# Side-chain swaps in a minibinder against a TlpA family disulfide reductase

The site on this actinomycete TlpA family protein disulfide reductase posed a problem of mixed chemistry. It was made largely of loops, where a few hydrophobic side chains lay among aspartates, small polar residues and exposed backbone, with arginines on nearby helices. A binder had to cover the greasy parts while leaving the polar groups with partners or access to water.

Target sequence: MLVESVRSDDEPAVGRAGLLGSTGIDVQTAELRRQRVEQGIADCSGLPTARSPAADGLPALQLPCLGGRGTVDLATLRGPAVLNVWAQSCAGCREEMPLFQRLHARAAGLTVLGVDYLDFQPERAIAFAGRVGVTYPSVADVDDELGPALRLTGLPTTLFVDAQGRLVAAEARTFTSYAELVGAVEEHLGVGG

Starting binder, 63 residues in two helices: MKKLILKIFDKLEKKVVRLNRKFLNKYGDDLDEEEIMKVDQIYSSVFRPLKRGHLKFKREHGK

Predicted structure:
């Protein structure tokens, strides 16, 4: 945990002012990158992205990789992909994230990406993801950019993105079994059909 | 006046985040996971409407 102590400024420690949103939280300090690696969580470098935004895709939001480097432009993401919008303050997220990990481990050709939503303690968010045992990467939204853009009603929320990058569905509910999650993937993305 | 109101939103958003971090830095080791989650929910429940009001003000007055 970084200790923040600045007499003229009680704000969180920051990297470069122009790279941070209105909250000033840096999710990519060296300590956070080390923590992500120690927890076995992937960085965002392997995500399938295109050079241009998809028609009818995810919103054009540049979100930093949680405990990684760089940003991901969500609008450039190409599926088939499921996005797991979670927070460490979310009991339903804790309950379902092992199912997303199973999907990540078993479904070749399907991308699983977390979106760590509105966690002001990134070190606790990474620790939480490690405790639930997920290895898929997450981007972080510490400034609530995704909420208004997608009209999120709650967590967890699952976003389904097809091979052309179209956002084909959003489900604001907790999955309670792997069969249920796989069924939703088949329904929205046509995997298995 | 528009610039001042936008600055106030920014300061309030940062204040909510700072208070959450200060509270958990001071007391977090004495709390279990469920208690920490509830603390975070309290602060996010203040932050989200504040941010949404900020964005609405920008749409209606700031260009």
């Amino acid at each position: 945990m970084l200790v923040e102590s600045v007499r003229s400024d009680d704000e969180p420690a920051v990297g470069r002012a122009g790279l941070l949103g209105s909250t000033g939280i840096d999710v990519q300090t060296a300590e956070l990158r080390r923590q992500r690696v120690e927890q076995g969580i992937a960085d965002c470098s392997g995500l399938p992205t295109a050079r241009s935004p998809a028609a009818d895709g995810l919103p054009a939001l540049q979100l930093p990789c949680l405990g990684g480097r760089g940003t991901v432009d969500l609008a450039t993401l190409r599926g088939p992909a499921v996005l797991n919008v979670w927070a460490q303050s979310c009991a339903g997220c804790r309950e379902e994230m092992p199912l997303f990990q199973r999907l990540h481990a078993r479904a070749a050709g399907l991308t699983v990406l977390g979106v760590d939503y509105l966690d002001f303690q990134p070190e606790r968010a990474i620790a939480f993801a490690g405790r639930v045992g997920v290895t898929y990467p997450s981007v972080a939204d510490v400034d609530d950019e995704l909420g208004p853009a997608l009209r999120l009603t709650g967590l967890p929320t699952t976003l389904f993105v097809d091979a052309q990058g179209r956002l084909v569905a959003a489900e604001a509910r907790t999955f309670t079994s792997y069969a249920e999650l796989v069924g939703a993937v088949e329904e929205h993305l046509g995997v298995g059909g | 006046m528009k610039k001042l109101i936008l600055k106030i939103f920014d300061k309030l958003e940062k204040k909510v985040v700072r208070l959450n971090r200060k509270f958990l830095n001071k007391y977090g080791d004495d709390l279990d996971e469920e208690e920490i989650m509830k603390v975070d929910q309290i602060y996010s429940s203040v932050f989200r409407p504040l941010k949404r009001g900020h964005l609405k003000f920008k749409r209606e007055h700031g260009k």

All structures were models, and computation, rather than experiment, decided whether a swap strengthened, weakened or maintained binding. Each round made one swap in the parent, meaning the best binder so far, and was compared with it.

1. Arg18Gln, in the first helix, was predicted to leave the stability of the complex unchanged. The arginine had only grazed the target's Asp10 and Glu11, and the glutamine found no lasting partner. Although the charges were complementary, so marginal a contact probably contributed little. The parent was kept.

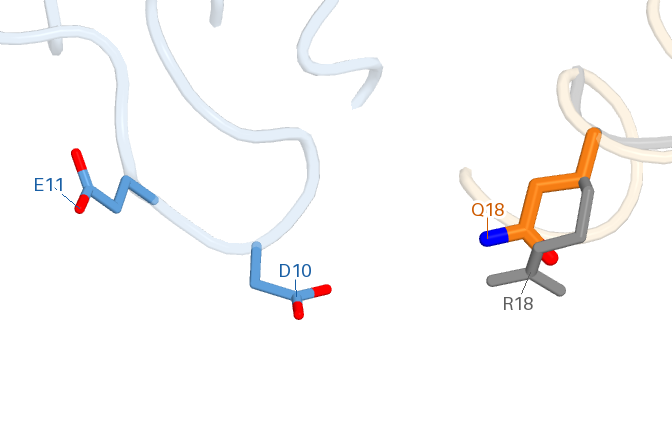
Arg18Gln near the target's Asp10 and Glu11, with the old side chain gray, the new one orange and target residues blue. Dashes in these pictures mark polar contacts in a single prediction; only those that persist from model to model count as bonds in the text.

2. Asn25Thr, further along that helix, made no appreciable difference to predicted stability. Both side chains merely brushed the target's Gln121. The binder's Arg21 lost its hydrogen bond to that glutamine, apparently at little cost, and the swap was not retained.

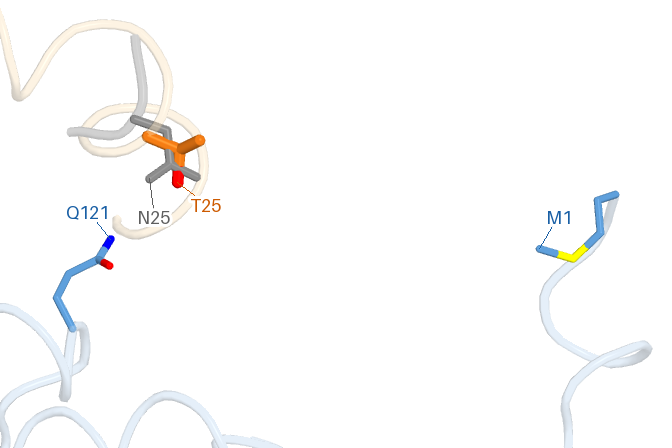
Asn25Thr with the target's Met1 and Gln121.

3. Asn20Leu was predicted to destabilize the complex severely. The asparagine, in the first helix, had rested against the target's Phe120, while the variant could not be placed reliably on the target. Leucine might seem a natural neighbor for an aromatic ring, but this spot may have needed the amide's smaller size or polarity. Asn20 stayed.

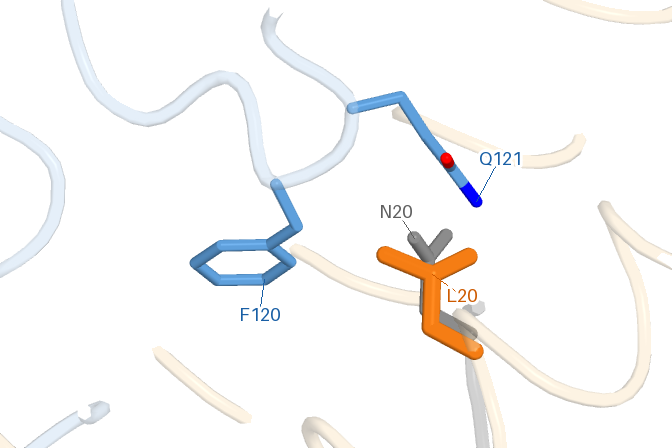
Asn20Leu overlaid on the parent's pose, with the target's Phe120 and Gln121.

4. Leu24Tyr, in the first helix, was predicted to stabilize the complex. Leucine had lain against the target's Gln121, and tyrosine kept that contact while reaching Arg124 too. An aromatic face with a polar tip plausibly suited these long polar side chains. Elsewhere, the binder's Glu33 lost its salt bridge to the target's Arg131, and its Lys51 traded a hydrogen bond to the backbone of the target's Asp143 for a salt bridge with that residue. This variant became the parent.

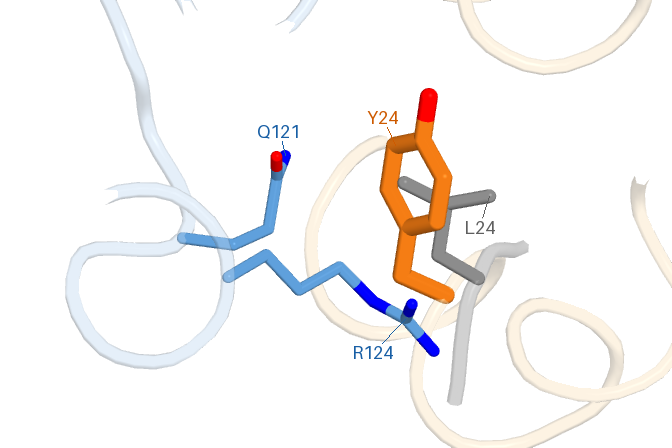
Leu24Tyr with the target's Gln121 and Arg124.

5. With Lys14Tyr, the prediction was a large destabilization. The lysine, in the first helix, had leaned on the target's Ser22, and the tyrosine variant had no dependable binding geometry. A rigid ring may have fitted poorly where a flexible, charged chain could bend toward water. The swap was dropped.

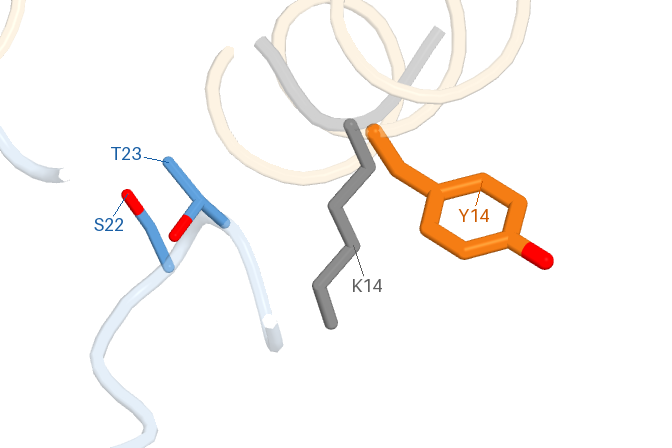
Lys14Tyr overlaid on the parent's pose, with the target's Ser22 and Thr23.

6. Phe47Met, in the second helix, was predicted to destabilize the complex greatly. The phenylalanine had nestled among the target's Thr23, Leu118, Phe120 and Asp143, tying together separate loops. With methionine, the binder's placement became uncertain. Hydrophobicity alone seemed insufficient, suggesting that the ring's breadth and rigidity mattered. Phe47 was kept.

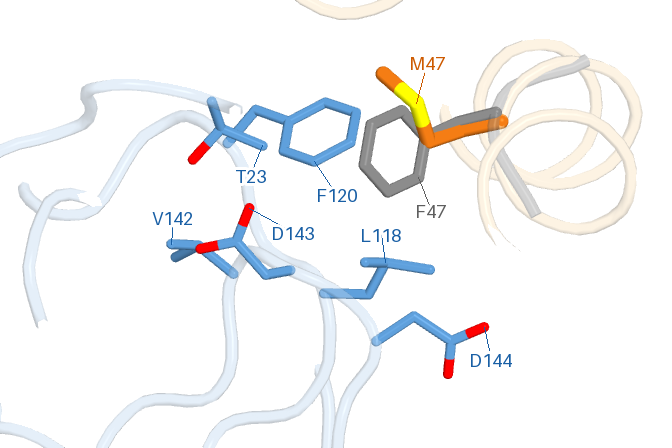
Phe47Met overlaid on the parent's pose, with the target's Thr23, Leu118, Phe120 and Val142 to Asp144.

7. For Arg52Leu, also in the second helix, a sharp fall in stability was predicted. The arginine had formed a hydrogen bond with the target's Tyr117 and a salt bridge with Asp144, while lying against Pro148. The variant adopted a different pose, in which leucine only skimmed the target's Leu118 and Phe120. Losing those polar links probably removed an anchor that oriented the helix. The parent stood.

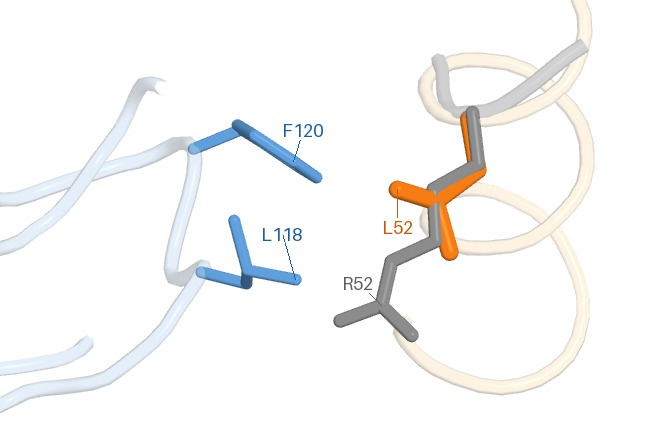
Arg52Leu with the parent overlaid on the variant's pose, near the target's Leu118 and Phe120.

8. Ser44Arg, midway along the second helix, was predicted to make the complex more stable. Serine had hardly reached the target's Leu118. Arginine lay along that leucine, hydrogen-bonded to its backbone and to the target's Ser89, and formed a salt bridge with Asp119. Its positive charge may also have eased the repulsion between that aspartate and the binder's Asp40. The binder's Phe47 gained contact with the target's Asp144, and its Lys51 switched back from the salt bridge to the backbone hydrogen bond at Asp143. The swap was carried forward alongside Tyr24.

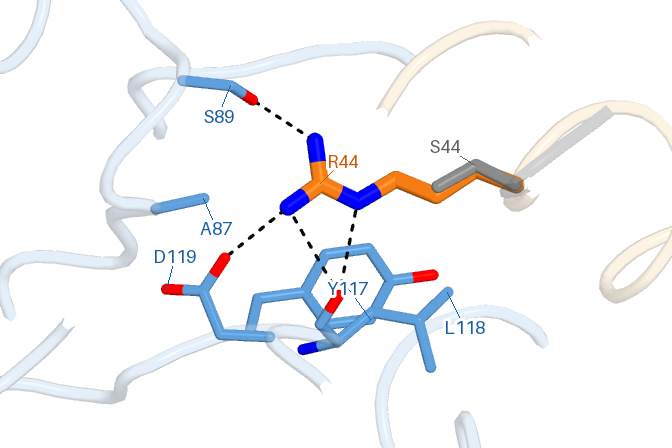
Ser44Arg with the target's Ala87, Ser89, Tyr117, Leu118 and Asp119.

9. Val17Ala, in the first helix, was predicted to stabilize the complex. Valine had touched the target's Thr23, Ile25 and Phe120. Alanine gave up Ile25, but the binder's Arg21 now settled against both Ile25 and Phe120, and its Lys51 met the target's Asp144. The smaller residue may have let its neighbors fit more snugly, and alanine also favors helices more than valine does. This variant became the parent.

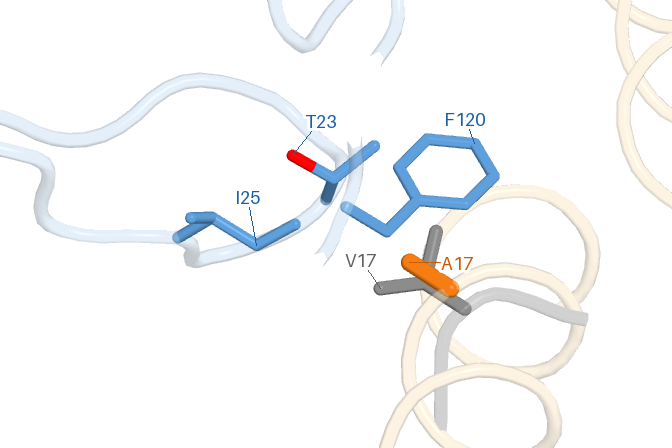
Val17Ala with the target's Thr23, Ile25 and Phe120.

10. Gln41Glu, in the second helix, left predicted stability about level. The glutamine had bonded to the backbone of the target's Ser89 in the starting design, but had no persistent contact in this parent, and neither did glutamate. The binder's Glu33 lost its salt bridge to the target's Arg131, which had reappeared since round 4, without evident penalty. The swap was set aside.

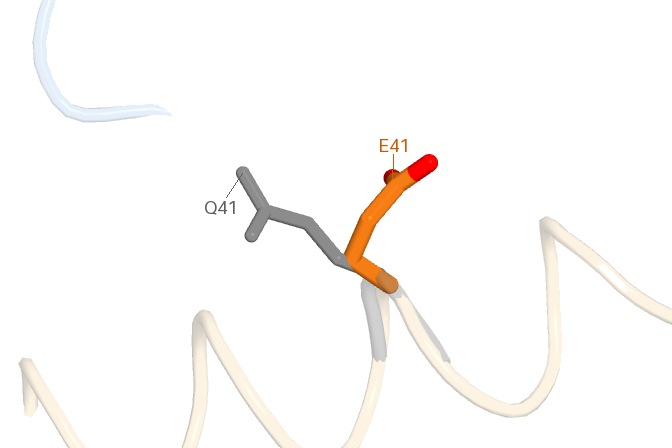
Gln41Glu, with no target residue close enough to draw.

11. Arg18Gln, now made in the newer parent, was again predicted to be neutral. Neither side chain engaged the target in a sustained way, so the charge probably had little to offer the interface. Arg18 remained.

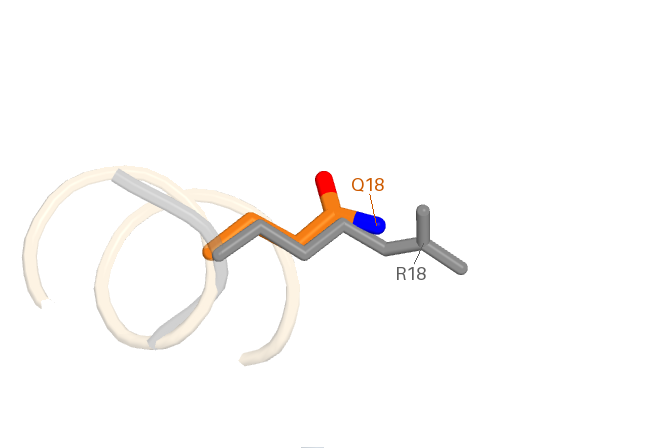
Arg18Gln, with no target residue within drawing range.

12. Lys58Asp, near the end of the second helix, was predicted neither to stabilize nor to destabilize the complex. Neither residue held on to the target, which probably explained why even a charge reversal was tolerated. The parent was unchanged.

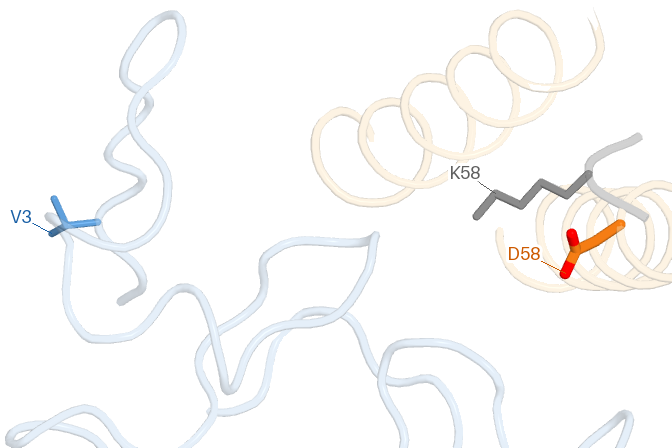
Lys58Asp with the target's Val3.

13. Glu13Gln, in the first helix, preserved the predicted stability. Glutamate had both touched and hydrogen-bonded to the target's Ser22. Glutamine kept only the touch, while the binder's Asp10 took up a hydrogen bond to that serine, perhaps compensating. The swap was not adopted.

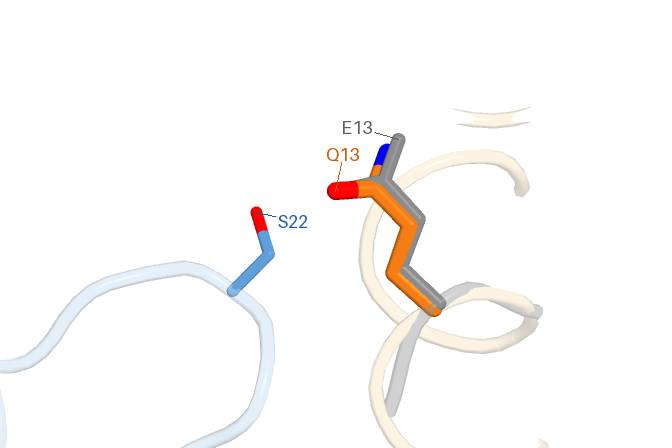
Glu13Gln with the target's Ser22.

14. Lys3His, at the start of the first helix, had essentially no predicted effect on stability. Neither side chain had a regular partner on the target. The binder's Arg21 slipped off the target's Ile25, suggesting that this contact alone had not accounted for the gain in round 9. Lys3 was kept.

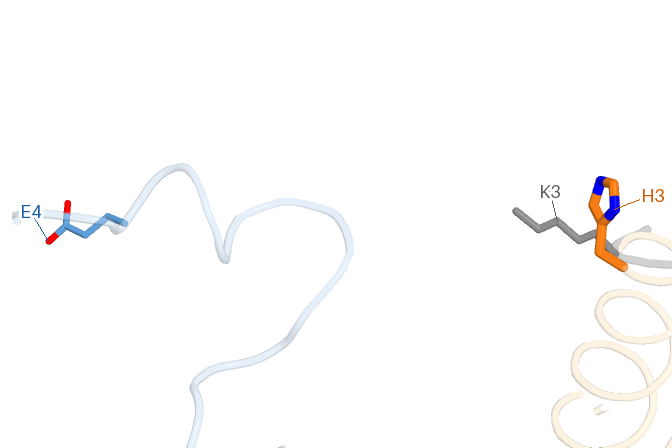
Lys3His with the target's Glu4.

15. After Ile36Gln, in the second helix, the complex was predicted to be about as stable as before. Isoleucine had sat against the target's Gln88 and Ser89, whereas glutamine just brushed Ser89. The binder's Gly28 also lost its backbone hydrogen bond to the target's Arg124. These peripheral contacts seemed expendable, but the swap offered no advantage and was left behind.

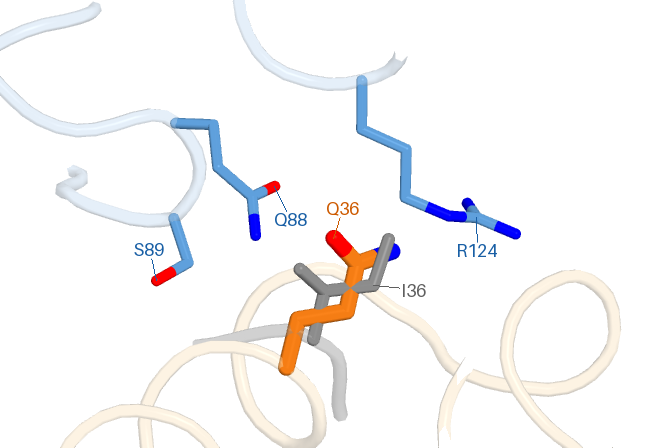
Ile36Gln with the target's Gln88, Ser89 and Arg124.

16. His61Asn, near the binder's C-terminus, was predicted to be neutral for stability. Both side chains stayed clear of the interface. The binder's Glu33 gained a close contact with the target's Arg94, with no apparent benefit, and the parent was retained.

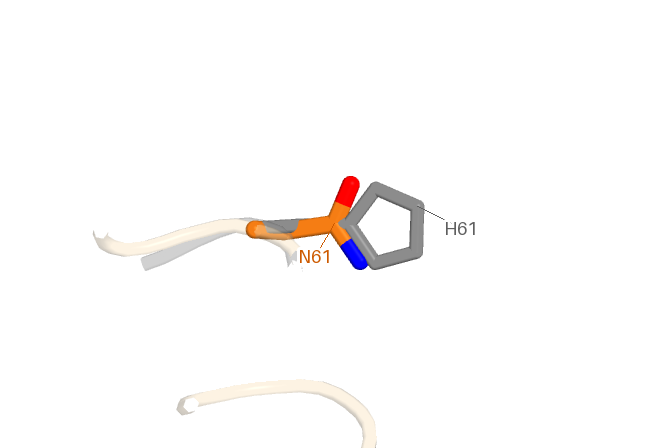
His61Asn, with no target residue near enough to show.

17. Glu13Ile was predicted to destabilize the complex. Isoleucine still touched the target's Ser22, as the binder's Lys14 now did, but could not replace glutamate's hydrogen bond. Glutamine had lost that bond harmlessly in round 13, so its loss alone was an incomplete explanation. This time the binder's Asp10 supplied no substitute, and a branched, nonpolar residue may have suited both the helix and the neighboring hydroxyl less well. Glu13 stayed.

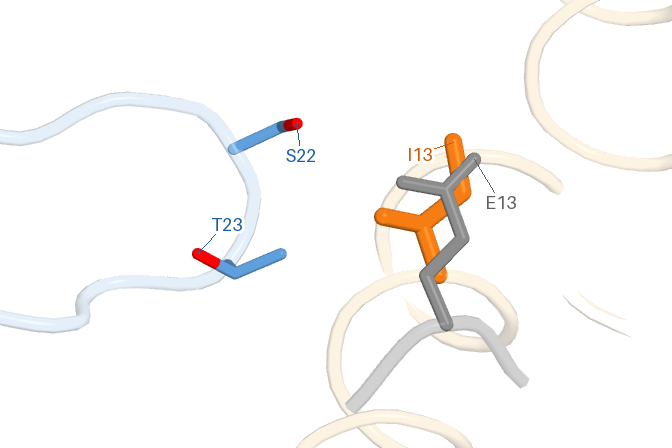
Glu13Ile with the target's Ser22 and Thr23.

18. Glu33Ser, early in the second helix, left the predicted stability much the same. Glutamate had hydrogen-bonded to the target's Ser89 and formed salt bridges with Arg94 and Arg131, while serine scarcely reached Arg94. Exposed ion pairs compete with water, which may be why they could be lost so cheaply. The swap was not kept.

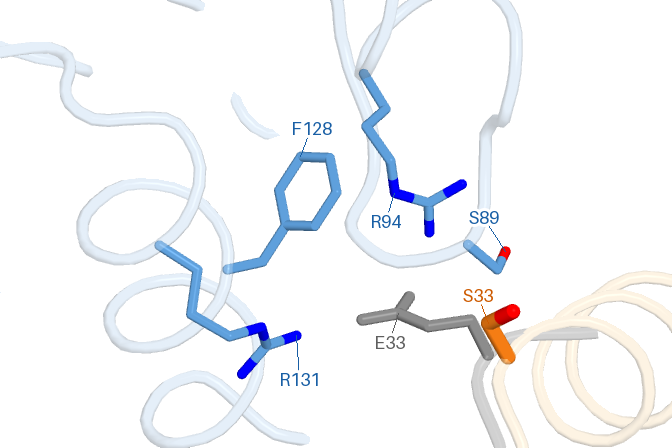
Glu33Ser with the target's Ser89, Arg94, Phe128 and Arg131.

The best design was the parent established in round 9, carrying Val17Ala, Leu24Tyr and Ser44Arg. Its complex was predicted to be far more stable than the starting one, and its interface was modelled with confidence.

Final binder: MKKLILKIFDKLEKKVARLNRKFYNKYGDDLDEEEIMKVDQIYRSVFRPLKRGHLKFKREHGK

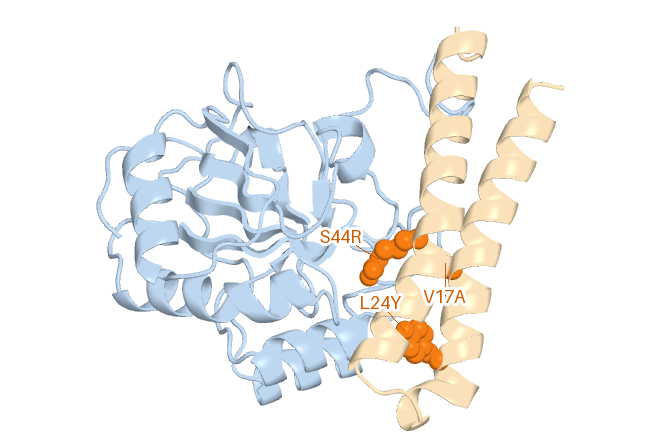
The final complex, with the target pale blue, the binder pale orange and side chains that differed from the start as orange spheres.

Overall, the predictions favored a binder built around the target's Leu118 to Gln121 loop. Binder position 47 needed its aromatic ring against Leu118 and Phe120, position 17 did better with a small alanine, and position 20 preferred asparagine to leucine. Arginine at 44 suited the target's Asp119 and neighboring backbone, and tyrosine at 24 suited its Gln121 and Arg124. Arginine was also worth keeping at binder position 52, although its earlier contacts were not evident in the final model. Beside the target's Ser22, the predictions favored flexible polar residues, namely glutamate or glutamine at binder position 13 and lysine at 14.

The swaps to avoid were those that replaced Phe47 with a flexible chain, or put leucine, isoleucine or tyrosine in place of the polar residues at binder positions 13, 14, 20 and 52. Positions 3, 18, 25, 33, 36, 41, 58 and 61 each tolerated the swap tried, with no predicted gain.